# Substitutions in a minibinder against a GrpB family protein

The target is a GrpB family protein from Priestia megaterium.

Target sequence: MIAIEHVGSTSIEGLFAKPIIDIAIGVSSLNVIIELKEKVKAPGYVEVPVSIDGKHVFAKNKENKITHFLHIMIYNQGLWRDQISFRDYLRSFPDAKMEYVKLKGELANKYPNDVVSYTNEKKKFVDNILKREKELE

Starting binder sequence: SLEEEAQRLIELAREYLQQGRYDEMLEVLSLAVDIFQDIKDDLDHINEAGRRLFKHLRDIDEASQ

Modelled complex:
Amino acid sequence: MIAIEHVGSTSIEGLFAKPIIDIAIGVSSLNVIIELKEKVKAPGYVEVPVSIDGKHVFAKNKENKITHFLHIMIYNQGLWRDQISFRDYLRSFPDAKMEYVKLKGELANKYPNDVVSYTNEKKKFVDNILKREKELE
Amino acid sequence: SLEEEAQRLIELAREYLQQGRYDEMLEVLSLAVDIFQDIKDDLDHINEAGRRLFKHLRDIDEASQ
């Protein structure tokens, strides 16, 4: 009913110029999320606003650099499954991994200061990967 | 290996989470992250010019996926 997973691009070999670790935490209930939001403050996590309902993101800094993100959400709902399915597809299909590497490089060059456009174009790729994964089922 | 050690720490953190032992979970999780960072530090020699703020925002967006 719960899980902790290394996710994001740092969980997929060879993707980053500078790695920041992404950890997904799938919890059993909203009450656990509420409790964790308070508990992460003591070790120095700061909440990061994100536009995804049900995902709660916290960043930790060391020496003025972000070292990692915690992504807290309810286990085994669509958001959790999509996060894990995307990672697992790219791990299993090197051609798709190379598509993603190439896309991120192109978008970083095209939108070096436009995070919104960068994010919107990445979302199209993510949706495509999840569609491919569904077709395998 | 370092990857196997990090994965064992992730499993221990999951067990603490299951038990509602959130402080212990976060402590062990931080250790696992330190190992993941050691594995990735060899990639730090890449160009940092022009990246400070935009990279920060881009990394947050990456985390949203």

All structures here are computed, and every gain, loss or tie in binding is a prediction rather than a measurement.

1. Does V33L raise predicted binding? It doesn't; it lowers it sharply. Val33, on the binder's second helix, rests against the target's Ile21, Ile23 and His68. Leucine reaches the same residues, while the binder's Gln37 loses touch with target Ile21 and new contacts form elsewhere. The contacts do not clearly explain so large a fall, but the site may be too tight for a longer side chain.

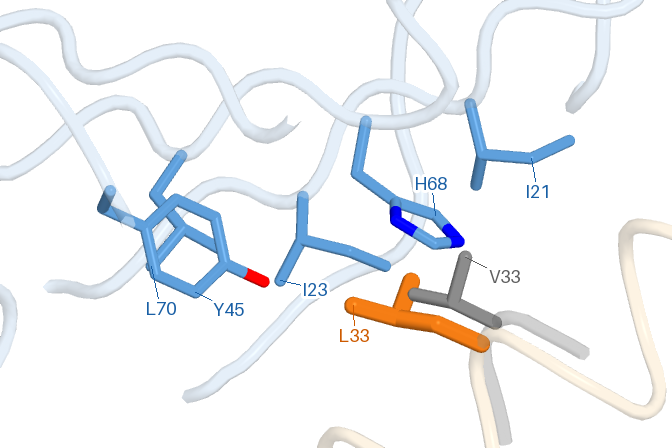
V33L beside target Ile21, Ile23 and His68, with the old side chain gray, the new one orange and target residues blue. The close-ups each come from a single predicted structure, whose polar contacts are dashed; some don't hold up in repeat predictions, and the text doesn't count them.

2. How does D34W change binding to the target? It is predicted to erode it. Asp34, on the binder's second helix, forms a salt bridge with target Lys62. Tryptophan makes no lasting contact, and the binder shifts position. The large neutral ring apparently offers nothing to replace the charge pair.

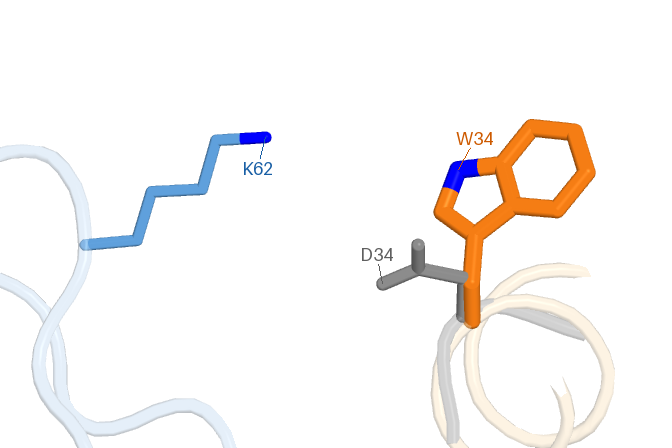
D34W with target Lys62.

3. Would the L26M+E48L variant outcompete the incumbent, the best design so far? No, it is predicted to lose. The binder's Leu26, in helix two, lies against target Lys39 and Val40. Methionine keeps Val40 but trades Lys39 for Tyr45 and Leu70, and the binder moves. Position 48, in helix three, has no stable target contact in either form. The altered packing at 26 is a possible cause, but neither substitution is tested alone.

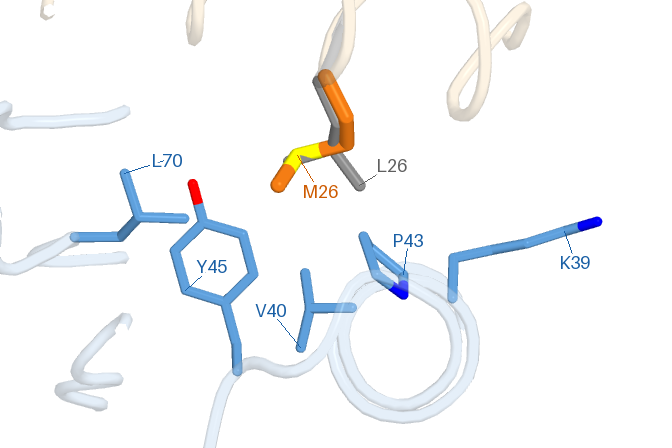
L26M among target Lys39, Val40, Tyr45 and Leu70.

4. If we make D61L, do we lose affinity? Yes, predicted affinity falls steeply. Asp61, in the binder's C-terminal loop, hydrogen-bonds to target Thr119 and forms a salt bridge with Lys122. Leucine can do neither and finds no steady partner. The binder repositions, and its Arg14 leaves target Ile4, suggesting that this acid helps hold the whole arrangement in place.

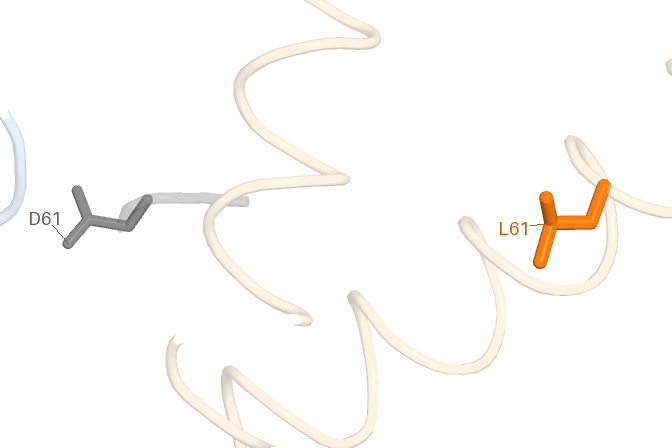
D61L, with the old binder laid onto the new pose and no target residue near enough to draw.

5. Before L29F goes on the order sheet, does it hurt binding? Yes, predicted binding suffers badly. The binder's Leu29, in helix two, sits against target Ile23. With phenylalanine, the binder cannot be placed reliably on the target. Both side chains are hydrophobic, so the likely problem is fitting a broad, rigid ring into the space.

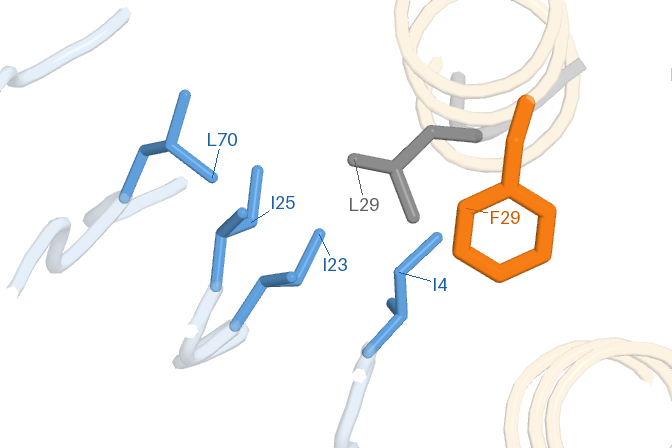
L29F near target Ile4, Ile23, Ile25 and Leu70.

6. Is L29I+V33L worth synthesizing for tighter binding? No, it is expected to bind far worse. In the incumbent, both binder positions touch target Ile23, and Val33 also meets Ile21 and His68. The variant has no dependable bound arrangement. Isoleucine branches closer to the backbone than leucine and might fit differently, but V33L was already costly alone, so L29I cannot be judged separately.

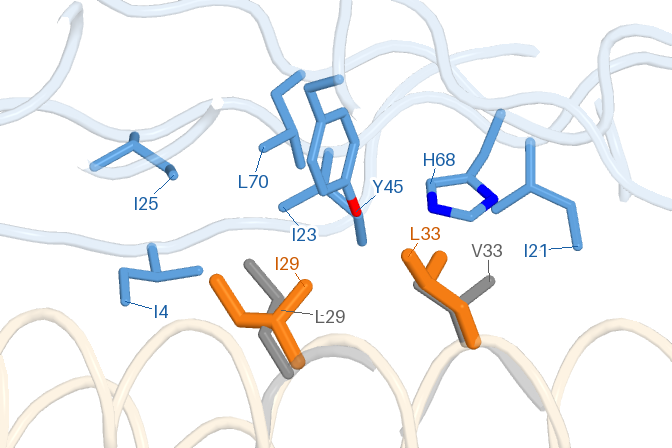
L29I+V33L near target Ile21, Ile23, His68 and Leu70.

7. Does S30L raise predicted binding? It doesn't; it lowers it greatly. Ser30, on the binder's second helix, only grazes target Lys60, and with leucine the binder's placement becomes uncertain. That slight contact hardly explains the loss. Serine may suit the position simply because it takes up little room.

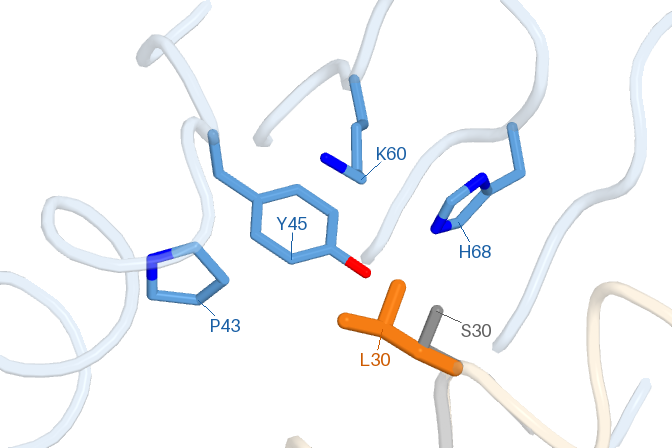
S30L near target Pro43, Tyr45, Lys60 and His68.

8. How does Y22K+D23T change binding? It is predicted to erode it severely. Early in the binder's second helix, Tyr22 covers target Val32, Glu35, Leu36 and Lys39, while Asp23 forms a salt bridge with Lys39. No reliable complex emerges for the variant. It removes both an aromatic surface and an acid, and adds a positive charge near the target's lysine; any of these could contribute.

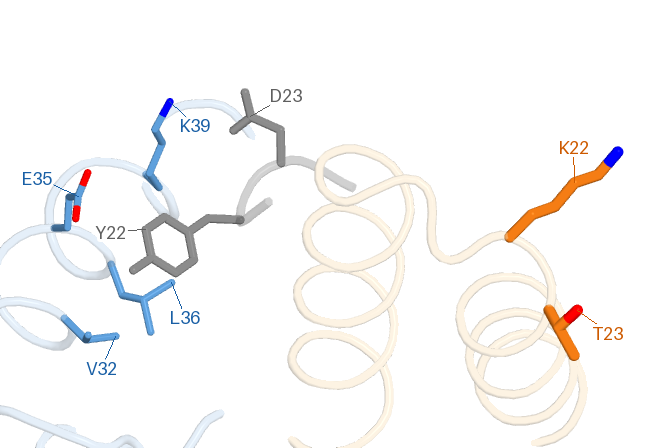
Y22K+D23T laid onto the earlier design's pose, with target Val32, Glu35, Leu36 and Lys39.

9. Would E48K+R51M outcompete the incumbent? Plausibly not; the predictions have them evenly matched. Both positions lie in the binder's third helix, where Glu48 has no stable target contact and Arg51 just brushes target Ala17. Neither replacement engages the target, although the binder shifts and its Gln37 leaves target Ile21. These side chains seem to contribute little, and the starting design stays the incumbent.

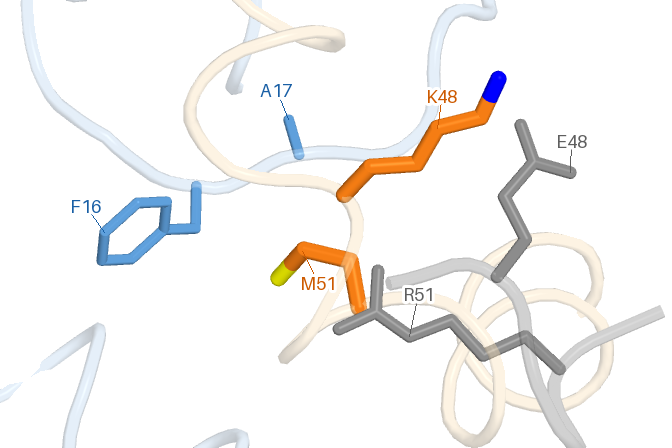
E48K+R51M near target Phe16 and Ala17, with the old binder laid onto the new pose.

10. If we make I10F+D61L, do we lose affinity? Yes, computed affinity drops heavily. Ile10, in the binder's first helix, leans on target Ile4, and Asp61 holds target Thr119 and Lys122. The variant cannot be positioned with confidence. Losing the acid may be explanation enough, given round 4, so the effect of the bulkier ring at 10 remains unknown.

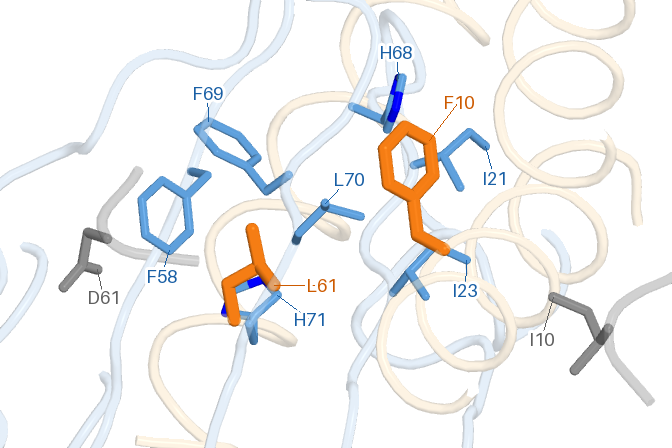
I10F+D61L laid onto the earlier design's pose, with target residues including Ile21, Ile23, His68 and Phe69.

11. Before D44N goes on the order sheet, does it hurt binding? No, it is predicted to help. Asp44, late in the binder's second helix, has no lasting target contact, whereas asparagine hydrogen-bonds to the backbone of target Ala17. The binder's Lys40 also gains a bond to the backbone of target Leu15, though its Phe36 loses target Ile23. An amide can donate a hydrogen bond where a carboxylate cannot, which may suit this target loop. D44N is carried forward.

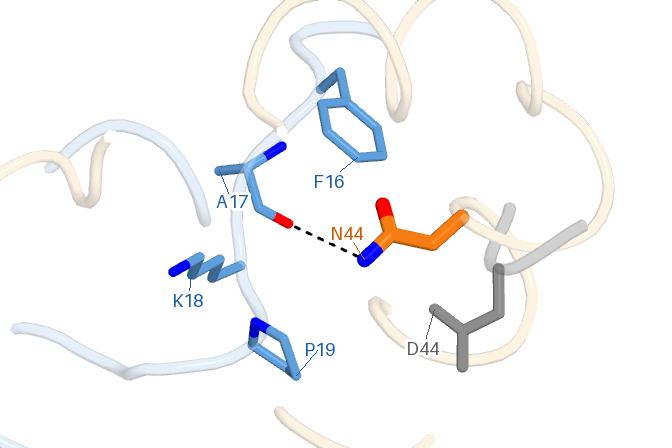
D44N near target Phe16, Ala17, Lys18 and Pro19, with the old binder laid onto the new pose.

12. Is F54A+S64D worth synthesizing for tighter binding? Yes, likely so, since predicted binding improves. In the binder's third helix, Phe54 touches target Phe16; alanine meets Lys18 instead, and the binder's Leu53 takes up Phe16. In the binder's terminal loop, Ser64 skims target Lys55 and His71, whereas aspartate hydrogen-bonds to Thr119. Binder Leu57 gains a backbone bond to target Lys18, and binder Phe36 regains target Ile23. Closer seating, the new polar contacts or both could be responsible. Both substitutions join D44N in the incumbent.

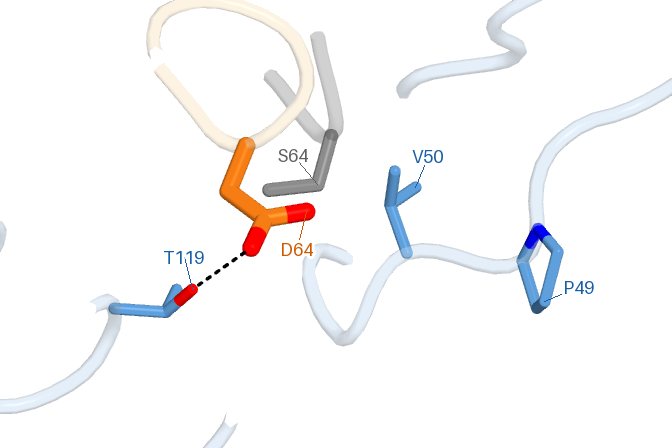
S64D with target Pro49, Val50 and Thr119.

13. Does Q18G+D61Q raise predicted binding? It doesn't; it lowers it. Gln18, in the binder's first helix, rests on target Ile2, which glycine scarcely reaches. Binder Asp61 now forms salt bridges with target Lys104 and Lys122 and a hydrogen bond with Tyr118; glutamine retains none of these. The binder shifts, and its Lys40 and Asn44 lose their bonds to the target backbone. As with D61L, the missing charge is a likely cause, though glycine could also weaken the helix.

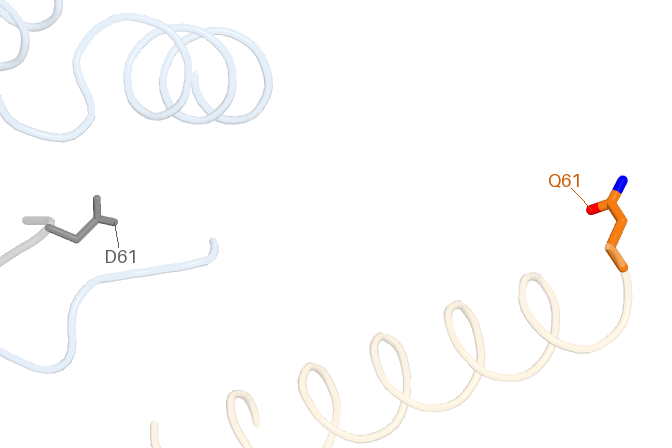
D61Q, with the old binder laid onto the new pose and no target residue near enough to draw.

14. How does V33A+L57E change binding? It is predicted to leave it about as is. At binder position 33, alanine keeps target Ile21 and His68 but loses Ile23, while binder Leu29 picks up target Ile4 and Ile25. In the binder's loop, Leu57 lies against target Lys104; glutamate turns this into a salt bridge and adds contact with target Lys18. Each substitution may be neutral, or new charge pairing may offset lost packing. Neither is kept.

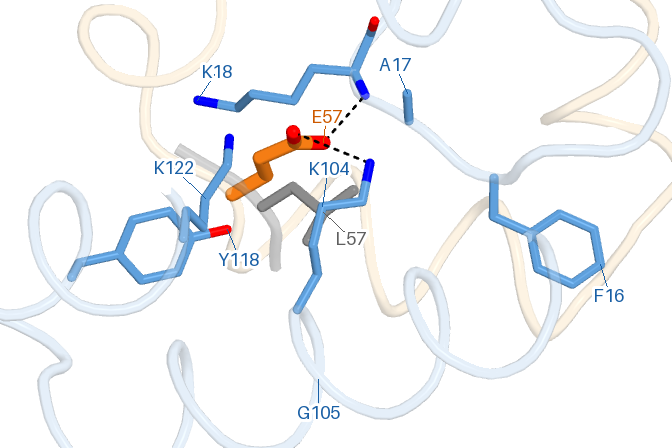
L57E near target Lys18, Lys104, Tyr118 and Lys122.

15. Would A63P+Q65F outcompete the incumbent? Plausibly not; they look evenly matched in the predictions. At the binder's tail, Ala63 touches target Phe69, and proline adds Val57. Binder Gln65 touches target Phe86 and makes a backbone bond to Lys55; phenylalanine moves that bond to Gln83 and also spreads over Asp82 and Val126. The contacts do not explain why broader packing brings no gain, and the incumbent stands.

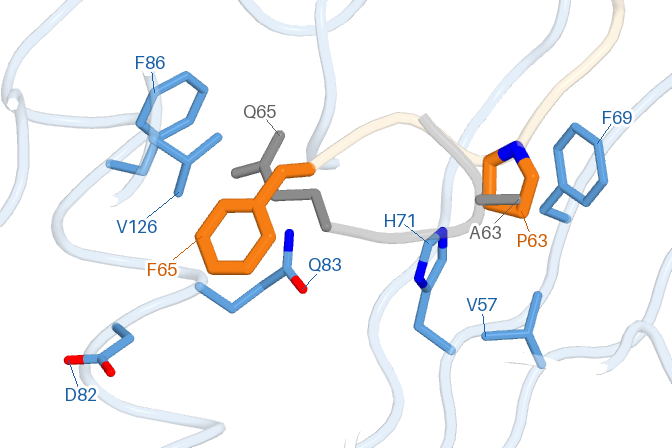
A63P+Q65F among target Val57, Phe69, Gln83, Phe86 and Val126.

16. If we make D59R, do we lose affinity? Yes, modelled affinity falls. Asp59, in the binder's terminal loop, forms a salt bridge with target Lys18 and touches Ile20. Arginine holds neither, probably because the lysine repels its positive charge. The binder moves, and its Asp41, Asn44 and Leu53 lose contacts with target Pro19, Ala17 and Phe16, respectively.

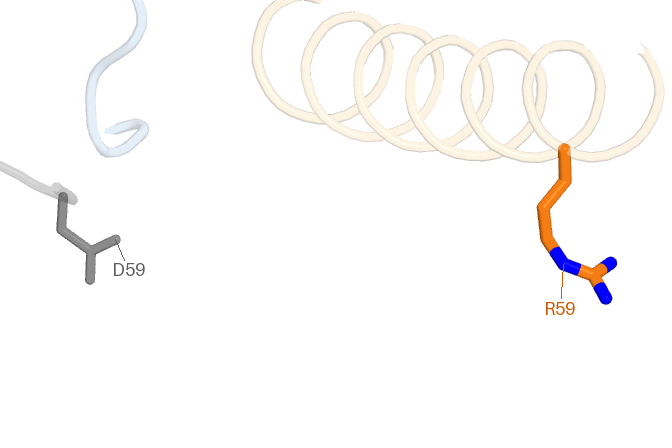
D59R, with the old binder laid onto the new pose and no target residue near enough to draw.

17. Before Q37A goes on the order sheet, does it hurt binding? No, it is predicted to be essentially neutral. Gln37, in the binder's second helix, hydrogen-bonds to the backbones of target Pro19 and Thr67 and touches Ile21. Alanine keeps only Ile21. Elsewhere, binder Glu62 gains target Thr119, and binder Leu57 loses its bond to target Lys18. Glutamine's hydrogen bonds may barely repay the cost of shedding water. The incumbent is unchanged.

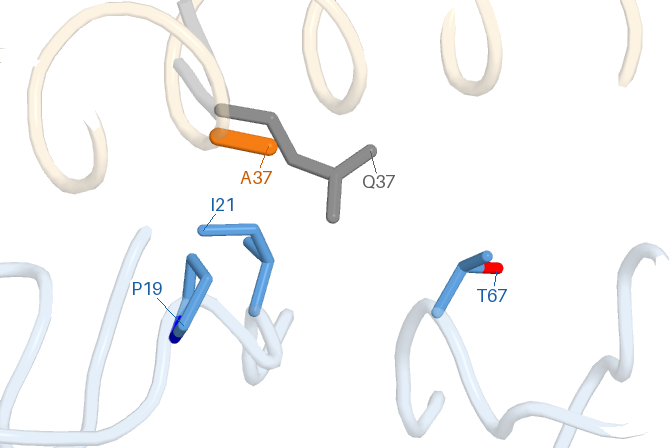
Q37A with target Pro19, Ile21 and Thr67.

18. Is N47S worth synthesizing for tighter binding? Probably not; predicted binding looks unchanged. Asn47, in the loop between the binder's second and third helices, touches target Phe16, and so does serine. Either small polar side chain appears adequate, and the substitution is not kept.

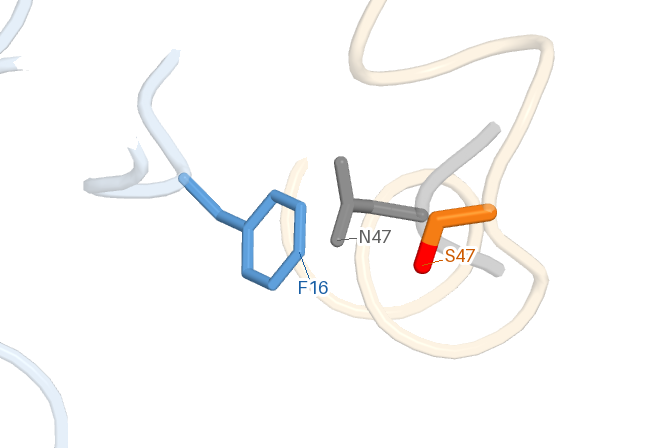
N47S with target Phe16.

The best design overall is the round 12 incumbent, carrying D44N+F54A+S64D. It is predicted to bind far better than the starting design, with a confidently modelled interface.

Final binder sequence: SLEEEAQRLIELAREYLQQGRYDEMLEVLSLAVDIFQDIKDDLNHINEAGRRLAKHLRDIDEADQ

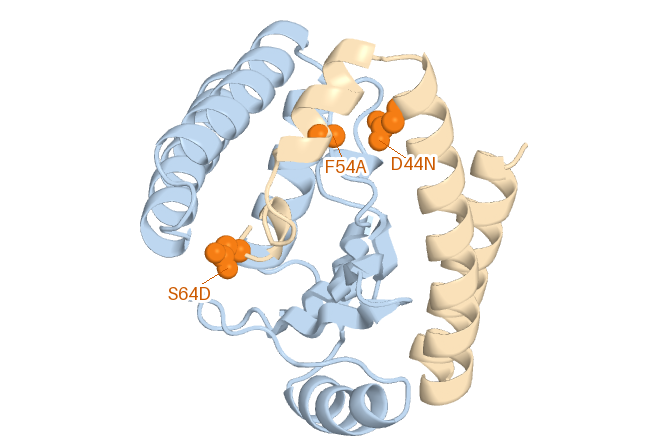
The final complex, with the target pale blue, the binder pale orange and side chains that differ from the start shown as orange spheres.

The predictions favor a closely fitted hydrophobic core. The binder's Leu29, Val33 and Phe36 cover the target strand bearing Ile21 and Ile23, while its Ile10, Arg14, Leu17 and Met25 meet target Ile4. Avoid extra bulk at binder positions 29, 30 and 33. Binder Tyr22 and Leu26, against the target helix spanning Val32 to Val40, are best retained, although both were changed only alongside other positions.

Around that core, the predictions favor acids facing the target's lysines: binder Asp34 for Lys62, Asp59 for Lys18, Asp61 for Lys104 and Lys122, and, less certainly, Asp23 for Lys39. Avoid neutralizing or reversing these charges. They also favor an amide at binder position 44 for the backbone of target Ala17, and the combination of a small residue at 54 with an aspartate at 64 that reaches target Thr119. Binder positions 37, 47, 48, 51, 63 and 65 tolerate the changes in the neutral rounds, but offer no predicted gain from them.